The site considered here, on a CxxH/CxxC protein from Bacillaceae, poses a problem of mixed chemistry. A glutamate-rich helix lies beside loops that carry lysine, methionine and cysteine, with tyrosines among them. An antibody must cover the nonpolar parts while compensating each charged group for the water it displaces.

Target sequence: MAVTVAVSSSQVMEMKNIYCCKEHVEYGLEEVINESEVPPKLEEVKEQLPTVTCEYCGQLAEYIVSN

Starting antibody Fv: VH: QVELVQSGAEVKKPGESLKISCKGSGYNFGINPIGWVRQAPGKGLEWMGEILPDIGRTEYSPSFQGQVTISADKSISTAYLQWSSLKASDTAMYYCARGRKLYRHLDYWGQGTLVTVSS VL: DIALTQPASVSGSPGQSITISCTGTSSNNIDYNYVSWYQQHPGKAPKLMIYEDNERPSGVSNRFSGSKSGNTASLTISGLQAEDEADYYCSSTEYSSRRWVFGGGTKLTVL

Backbone model:
């Protein structure tokens, strides 16, 4: 149940968002910088469902990295 | 100048092992996935799996889980695809490709490695 | 399990526009997943033509455009040229697993 499309459309429509745990947020920041060449935005994952996982390691995501 | 350069064509017999390589340059190799894509003669593209080299995490398509091993040596910016025992049905073109996470696509592709497995 | 369905072939004449469709399954509706499109000429590696449903990478002709409506993505090639004759693949990721999948491919013939 990693998909929470119906719960929060902005977070679920975020295929252009990178979900990160605290340990790997720097990878997400680097990817946004490299791919989009604009300053990244960093947000905390709102506590709704514990099914959103870090794209780098699979642990619970705590941050959303975007542009 | 992102570039992915693959090892050369292979002609092998059933039962032999094989490890083919994909070397990346022109970017920070370790932070993006390297995926492997198979194309059997006359057939379409099949995603086999990927590795995230800095972290070492692999992901396999269910069709290829247990059939191949994906690995990387980030110190030389190289990803690998290997078989412990080749079958004739492994005859195919194998591509590596760099994955992007923000826009979810495979933006750069290696030139391909043709693997022929026959008696 | 995700699957993407494409027509096996399409054809068009030089100067025409053609559209190639890519449809997800009921179990993996691509409405919420980005679709990318790849062109492959015989003997060559695939080349990214469209990502994020409708974005073109630098260096790709504006004759190529992408769109998505509901569970169907489309690649449109306008002003068809002989060199557009190739195989075309759509691709998407399954949201929960992040695994990639390709459509079966569409052979475009320019007559």
């Amino acid at each position: 149940m990693a998909v929470t499309v119906a719960v929060s459309s902005s977070q679920v429509m975020e295929m252009k968002n990178i979900y990160c745990c605290k340990e790997h947020v720097e990878y997400g920041l680097e990817e946004v910088i490299n791919e989009s060449e604009v300053p990244p935005k960093l947000e905390e994952v709102k506590e709704q469902l514990p099914t959103v996982t870090c794209e780098y390691c699979g642990q619970l995501a705590e941050y959303i990295v975007s542009n | 100048q992102v570039e992915l350069v693959q090892s050369g064509a292979e002609v092998k017999k059933p039962g032999e092992s094989l490890k083919i390589s994909c070397k990346g340059s022109g970017y920070n190799f370790g932070i993006n996935p390297i995926g492997w894509v198979r194309q059997a003669p006359g057939k379409g593209l099949e995603w086999m799996g990927e590795i995230l080299p800095d972290i070492g995490r692999t992901e396999y398509s269910p069709s290829f889980q247990g059939q191949v091993t994906i690995s990387a040596d980030k110190s030389i910016s190289t990803a690998y695809l290997q078989w412990s025992s080749l079958k004739a049905s492994d005859t195919a073109m194998y591509y590596c490709a760099r994955g992007r996470k923000l826009y979810r696509h495979l933006d750069y592709w290696g030139q391909g490695t043709l693997v022929t497995v026959s008696s | 399990d995700i699957a993407l369905t494409q027509p096996a072939s399409v054809s068009g004449s030089p100067g025409q526009s053609i559209t190639i469709s890519c449809t997800g399954t009921s179990s993996n509706n691509i409405d919420y997943n980005y679709v990318s499109w790849y062109q492959q000429h015989p003997g060559k590696a695939p080349k990214l033509m469209i990502y994020e449903d409708n974005e073109r990478p630098s260096g790709v002709s504006n004759r190529f455009s992408g769109s998505k409506s509901g569970n169907t993505a489309s690649l449109t090639i306008s002003g068809l040229q002989a060199e557009d004759e190739a195989d075309y693949y759509c691709s998407s990721t399954e949201y929960s697993s992040r695994r990639w999948v390709f459509g079966g491919g569409t052979k475009l013939t320019v007559l």

Every structure and outcome described here is computed, and none is measured. Residues are numbered sequentially along each chain, not by an antibody scheme.

At the start, CDR-H1 rests on the target helix, CDR-H2 covers target Y27 and Y56, and CDR-H3 reaches target K16, E31, E35 and E55. Each trial mutates the best design so far, called the incumbent, and is compared with it.

## Trial 1: light-chain D53V

Light-chain D53, in CDR-L2, has no lasting contact with the target. With valine there, predicted affinity increases, and the mutation is carried forward.

The valine makes no stable contact either. Elsewhere, light-chain E52 settles against target K16 and heavy-chain L102 against target N17, while heavy-chain R104 loses its salt bridge to target E55. The benefit is probably indirect, perhaps an adjustment of the loop.

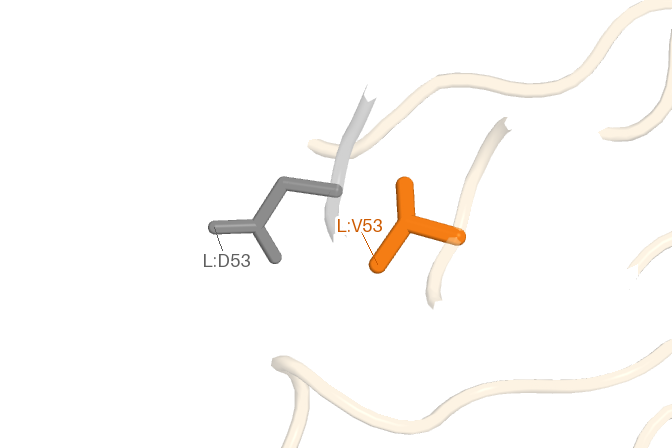
Light-chain D53V, with the old side chain gray and the new one orange; target residues, blue in close-ups, are too distant to appear here. In every panel, a dashed line is a polar contact in that particular model; the description keeps to bonds found in a majority of the models.

## Trial 2: heavy-chain R100Y

In CDR-H3, R100 forms a salt bridge with target E31 and leans on target E35. The tyrosine variant ranks far worse and is dropped.

No reliable pose emerges, so its contacts cannot be described. Removing a positive charge from beside the glutamates is a likely cause.

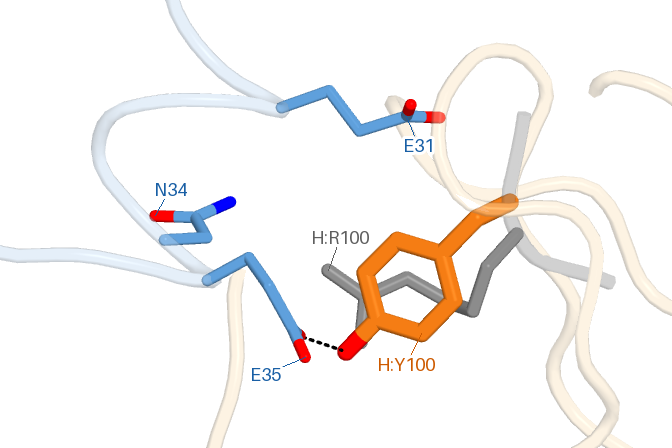
Heavy-chain R100Y with target E31, N34 and E35.

## Trial 3: heavy-chain I31D

Aspartate replaces I31, a CDR-H1 residue that rests against target Y27 and E30. The mutation is expected to hurt severely, and the incumbent stands.

The variant cannot be placed on the target with confidence. Aspartate plausibly gives up nonpolar packing and brings a repelling charge toward target E30.

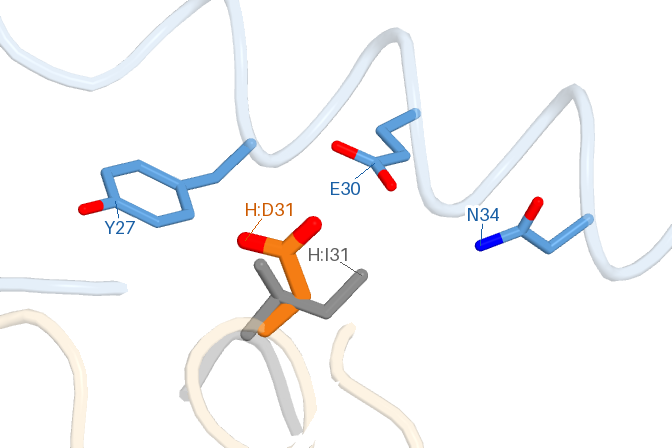
Heavy-chain I31D, laid onto the earlier design's pose, with target Y27, E30 and N34.

## Trial 4: heavy-chain H105R

H105 of CDR-H3 only grazes target E35. When it becomes arginine, the modelled interface improves, giving a new incumbent.

R105 forms a salt bridge with that glutamate, probably because arginine is longer and more dependably charged than histidine. Heavy-chain N28 also gains a hydrogen bond to target E30, and heavy-chain Y103 and light-chain Y51 meet target M13. These gains apparently outweigh losses that include CDR-H3 backbone hydrogen bonds to target E35.

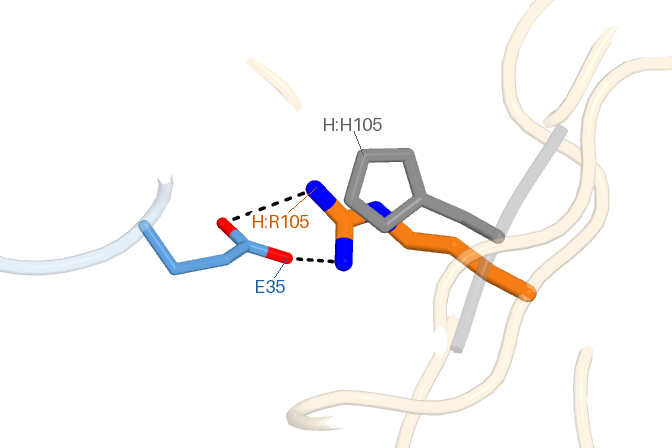
Heavy-chain H105R with target E35.

## Trial 5: heavy-chain N28S

Serine takes the place of N28, the CDR-H1 residue now hydrogen-bonded to target E30. Predicted affinity decreases, so asparagine stays.

The serine hardly reaches the glutamate. Its hydroxyl can donate a hydrogen bond, but the side chain seems too short to do so here.

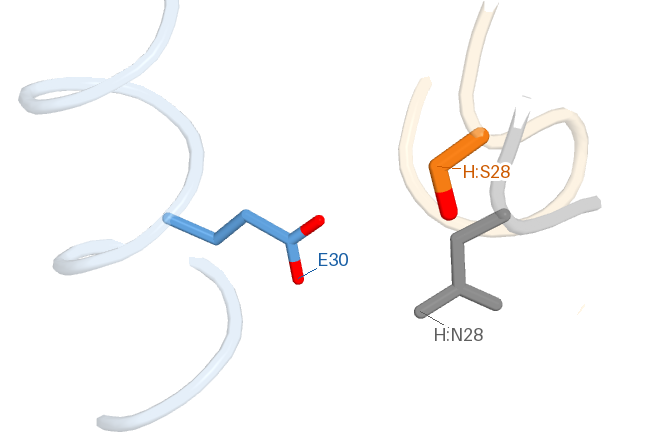
Heavy-chain N28S with target E30.

## Trial 6: heavy-chain L102R

L102 of CDR-H3 nestles among target K16, N17, I18, V32 and E35. Arginine here is predicted to destabilize the complex greatly and is not kept.

It retains most of those neighbours and adds hydrogen bonds, including to target N67 and the backbone of target K16. However, heavy-chain Y103 loses its own bond to N67, and heavy-chain D54 its bond to target Y27. Burying a charge beside isoleucine and valine probably costs more than the new bonds repay.

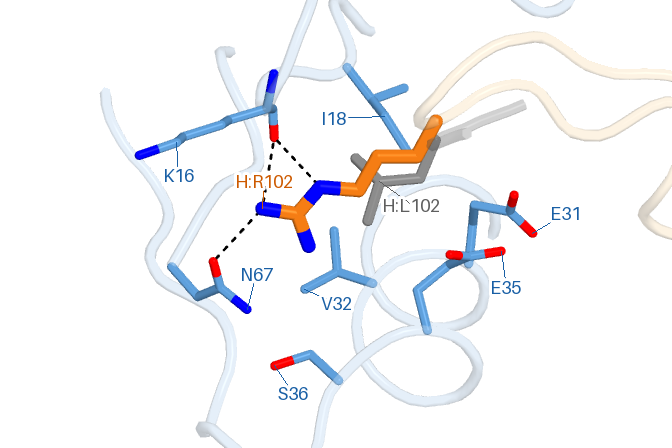
Heavy-chain L102R with target residues including K16, I18, V32, E35 and N67.

## Trial 7: heavy-chain R100H

In the incumbent, R100 of CDR-H3 pairs with both target E31 and E35. With histidine, the modelled interface deteriorates sharply, and the mutation is discarded.

Histidine only brushes the glutamates, and the hydrogen bonds from heavy-chain N28 and N32 to the helix disappear. A short, mostly neutral ring presumably cannot supply the charge or the reach.

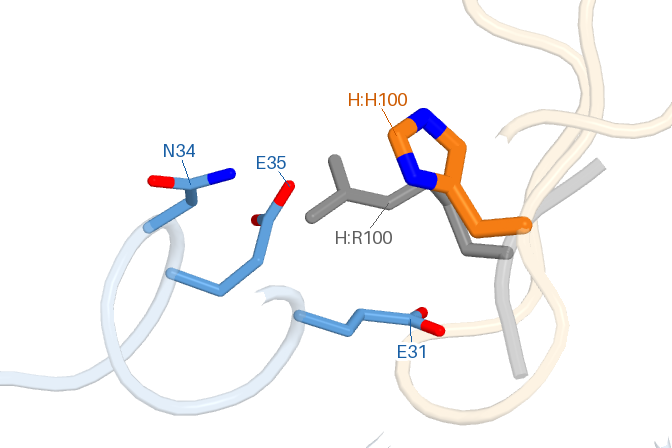
Heavy-chain R100H with target E31, N34 and E35.

## Trial 8: heavy-chain I55V

I55 of CDR-H2 lies against target H24, Y27 and Y56. Trimming it to valine leaves predicted affinity about the same, and the incumbent keeps isoleucine.

Valine touches the same rings, along with target C57. This surface seems to accept either branched hydrophobic residue.

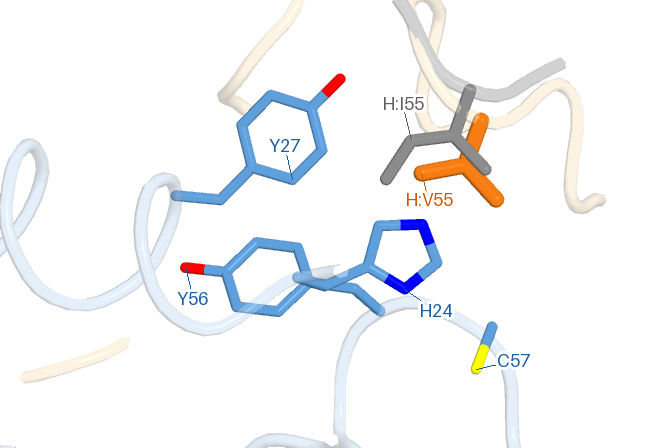
Heavy-chain I55V with target H24, Y27, Y56 and C57.

## Trial 9: heavy-chain Y103E

Y103, in CDR-H3, contacts target M13, K16 and E35 and hydrogen-bonds to target N67. Glutamate at this position ranks far worse and is set aside.

It forms a salt bridge with target K16 but also sits near the like charge of target E35. That repulsion, with the loss of the ring and its hydrogen bond, probably overwhelms the new attraction.

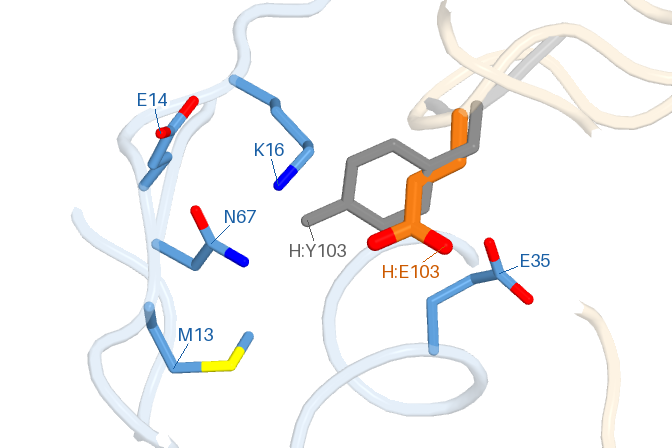
Heavy-chain Y103E with target M13, E14, K16, E35 and N67.

## Trial 10: heavy-chain R100K

Lysine replaces the CDR-H3 arginine that bridges target E31 and E35. The swap is expected to hurt, so arginine remains.

The salt bridges survive, which may be why the penalty is smaller than for tyrosine or histidine. The remaining gap could reflect arginine's broader hydrogen-bonding group, or the contacts that heavy-chain Y103 and light-chain Y51 lose with target M13.

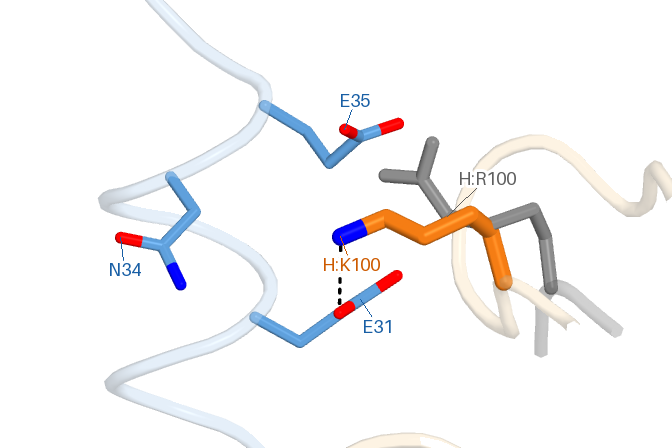
Heavy-chain R100K with target E31, N34 and E35.

## Trial 11: heavy-chain Y103Q/light-chain E55K

Heavy-chain Y103 touches target M13, K16, E35 and N67, while light-chain E55, in CDR-L2, rests on target M13. With glutamine and lysine in their places, predicted affinity decreases steeply, and neither is kept.

The glutamine merely skims target E35, and the lysine finds no regular partner. Loss of the aromatic ring would fit trial 9 as well, but the effects of these mutations cannot be separated.

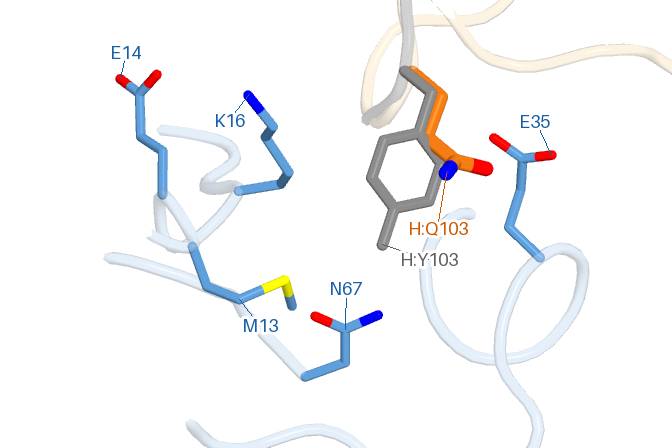
Heavy-chain Y103Q with target M13, E14, K16, E35 and N67.

## Trial 12: heavy-chain K101L/light-chain Y34S

Heavy-chain K101, in CDR-H3, lies along target E55 and Y56, hydrogen-bonding to the backbone of the former and, through its own backbone, to target E31. Light-chain Y34, in CDR-L1, grazes target K16. Together, the mutations are predicted to stabilize the complex, and both enter the incumbent.

Leucine keeps the backbone bond to target E31 and fits against target E31, E55 and Y56. Serine hydrogen-bonds to target K16. The heavy-chain position may need nonpolar bulk more than charge, and the small hydroxyl may approach the target lysine more easily, but neither mutation can be credited alone.

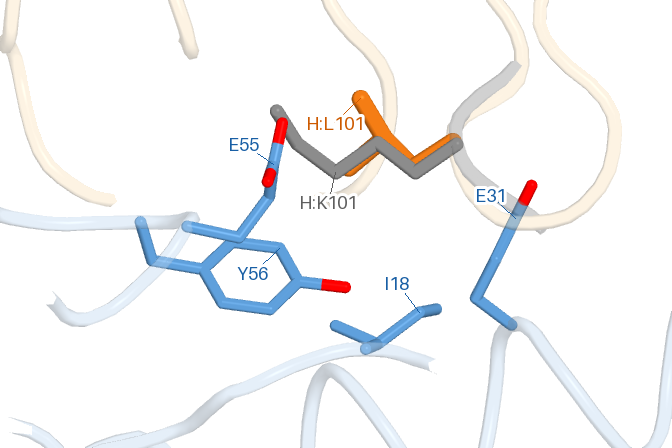
Heavy-chain K101L, with the old binder laid onto the new pose, beside target I18, E31, E55 and Y56.

## Trial 13: light-chain I30V/N54S

Neither I30 in CDR-L1 nor N54 in CDR-L2 is in regular contact with the target. The double mutant ranks about level with the incumbent, which stays.

Valine remains out of contact, while serine touches target S10 and hydrogen-bonds to its backbone. Such a peripheral bond may do little more than replace one to water.

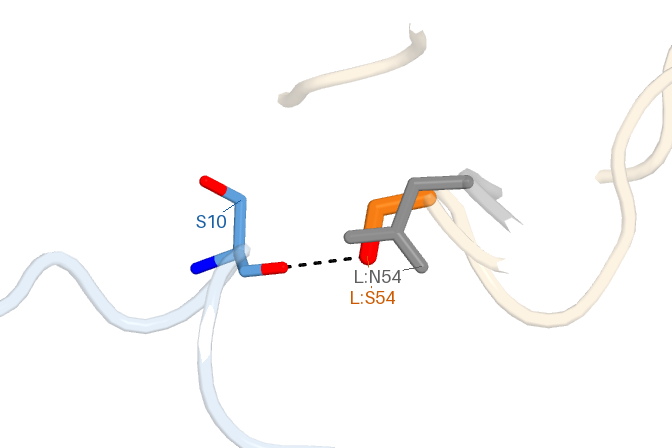
Light-chain N54S with target S10.

## Trial 14: heavy-chain G30P

G30 sits in CDR-H1 without a steady target partner. Proline is predicted to destabilize the complex severely, so glycine is retained.

Proline makes no lasting contact either, but heavy-chain N32 loses its hydrogen bond to target E31, and heavy-chain I55 leaves target Y27. The rigid ring may forbid a backbone shape that glycine allows, disturbing the residues that do touch.

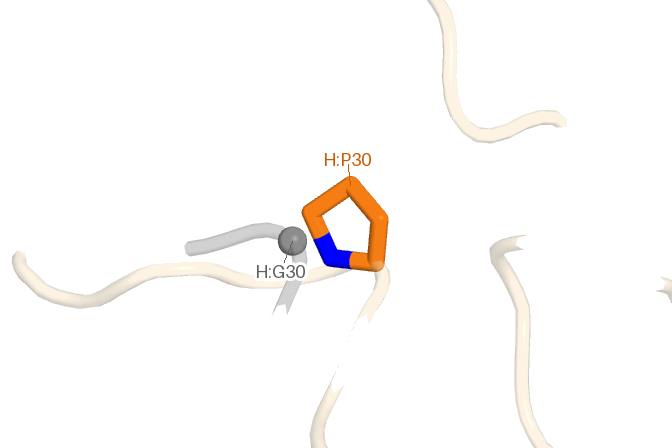
Heavy-chain G30P, with no target residue near enough to be drawn.

## Trial 15: heavy-chain R57T/light-chain D31G

Heavy-chain R57, in CDR-H2, rests on target C57, and light-chain D31, in CDR-L1, lightly brushes target V12 and K16. The modelled interface deteriorates with this pair, and both are left behind.

Threonine still meets the cysteine and adds a hydrogen bond to the backbone of target Y56, while glycine holds no contact. The pose moves, and light-chain R98 loses its salt bridge to target E55. That loss may contribute, though either mutation could be responsible.

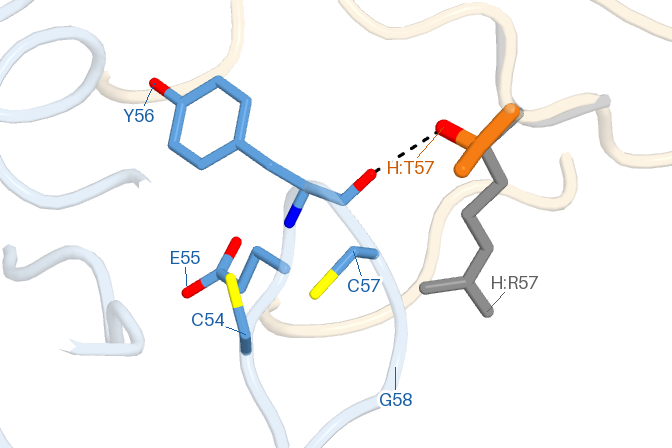
Heavy-chain R57T with target C54, E55, Y56, C57 and G58.

## Trial 16: light-chain N29L

N29, in CDR-L1, makes no persistent target contact. Predicted affinity is essentially unchanged with leucine, which is not adopted.

Leucine gains no contact, suggesting that added hydrophobicity offers little without a surface to cover.

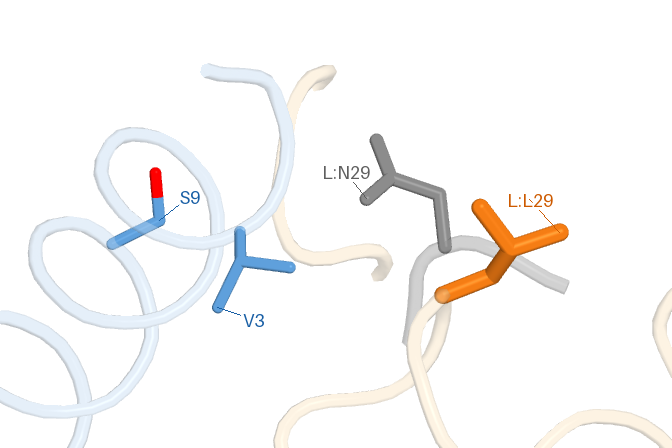
Light-chain N29L with target V3 and S9.

## Trial 17: light-chain R99Y

Tyrosine replaces R99, a CDR-L3 residue with no settled target partner. The mutation is expected neither to help nor to hurt, and the incumbent holds.

Tyrosine also stays clear of the target, so the charge at this position appears to matter little.

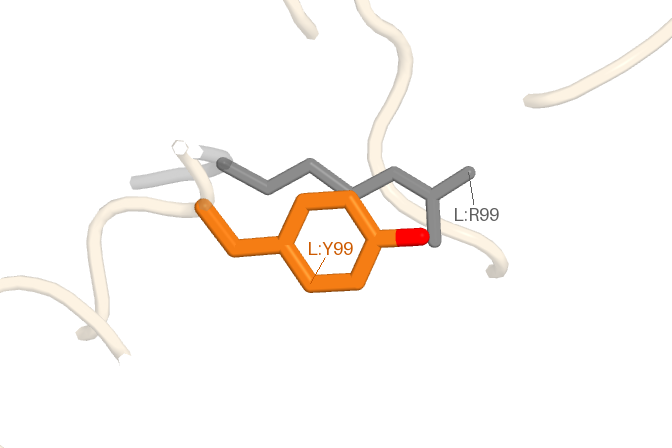
Light-chain R99Y, with no target residue near enough to be drawn.

## Trial 18: heavy-chain D54W

D54 of CDR-H2 lies against target Y27 and hydrogen-bonds to it. The tryptophan variant ranks far worse and is rejected.

Tryptophan keeps both kinds of contact, but the antibody shifts and heavy-chain I55 comes off target Y27. The bulky ring probably fits only by displacing its neighbours.

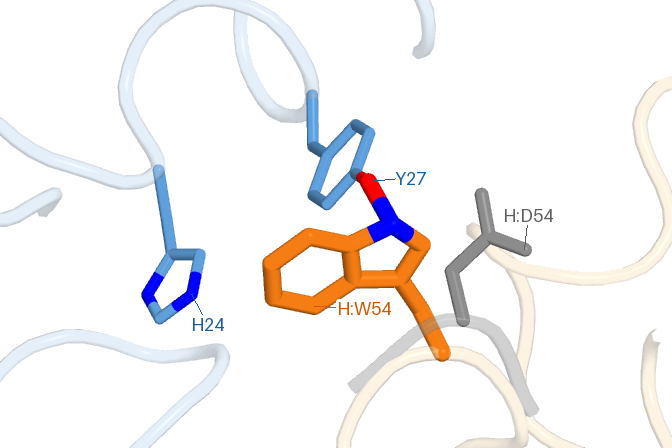
Heavy-chain D54W with target H24 and Y27.

## The resulting design

The best design overall is the incumbent from trial 12, carrying heavy-chain K101L/H105R and light-chain Y34S/D53V. It ranks far better than the starting antibody, and its interface is predicted with confidence.

Final sequence: VH: QVELVQSGAEVKKPGESLKISCKGSGYNFGINPIGWVRQAPGKGLEWMGEILPDIGRTEYSPSFQGQVTISADKSISTAYLQWSSLKASDTAMYYCARGRLLYRRLDYWGQGTLVTVSS VL: DIALTQPASVSGSPGQSITISCTGTSSNNIDYNSVSWYQQHPGKAPKLMIYEVNERPSGVSNRFSGSKSGNTASLTISGLQAEDEADYYCSSTEYSSRRWVFGGGTKLTVL

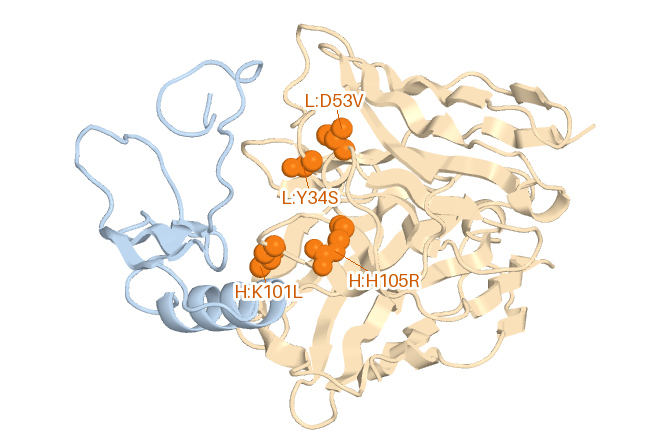
The final complex, with the target pale blue, the antibody pale orange and the side chains that differ from the start as orange spheres.

## What this target wants

The predictions favor long, positive side chains facing the acidic helix: heavy-chain R100 for target E31 and E35, and heavy-chain R105 for target E35. Even lysine falls short at position 100. Between these arginines, they favor uncharged packing, with heavy-chain L102 against target I18 and V32, and heavy-chain Y103 beside target K16 and bonded to target N67. Heavy-chain L101 is supported only in combination with light-chain S34.

Around this core, the modelled interface uses branched hydrophobic residues at heavy-chain 31 and 55 to cover target Y27, with valine tolerated at 55. Heavy-chain N28, N32 and D54 supply hydrogen bonds to target E30, E31 and Y27, respectively. Light-chain S34 and E52 engage target K16, and light-chain R98 pairs with target E55.

The predictions disfavor charge at heavy-chain 102, acids at heavy-chain 31 or 103 near target glutamates, a shorter donor at heavy-chain 28, proline at heavy-chain 30 and a large ring at heavy-chain 54. Light-chain positions without target contact mostly make little computed difference, although valine is favored over aspartate at light-chain 53. New hydrogen bonds or salt bridges are not enough in themselves: the favored side chains also suit the surrounding charge and space.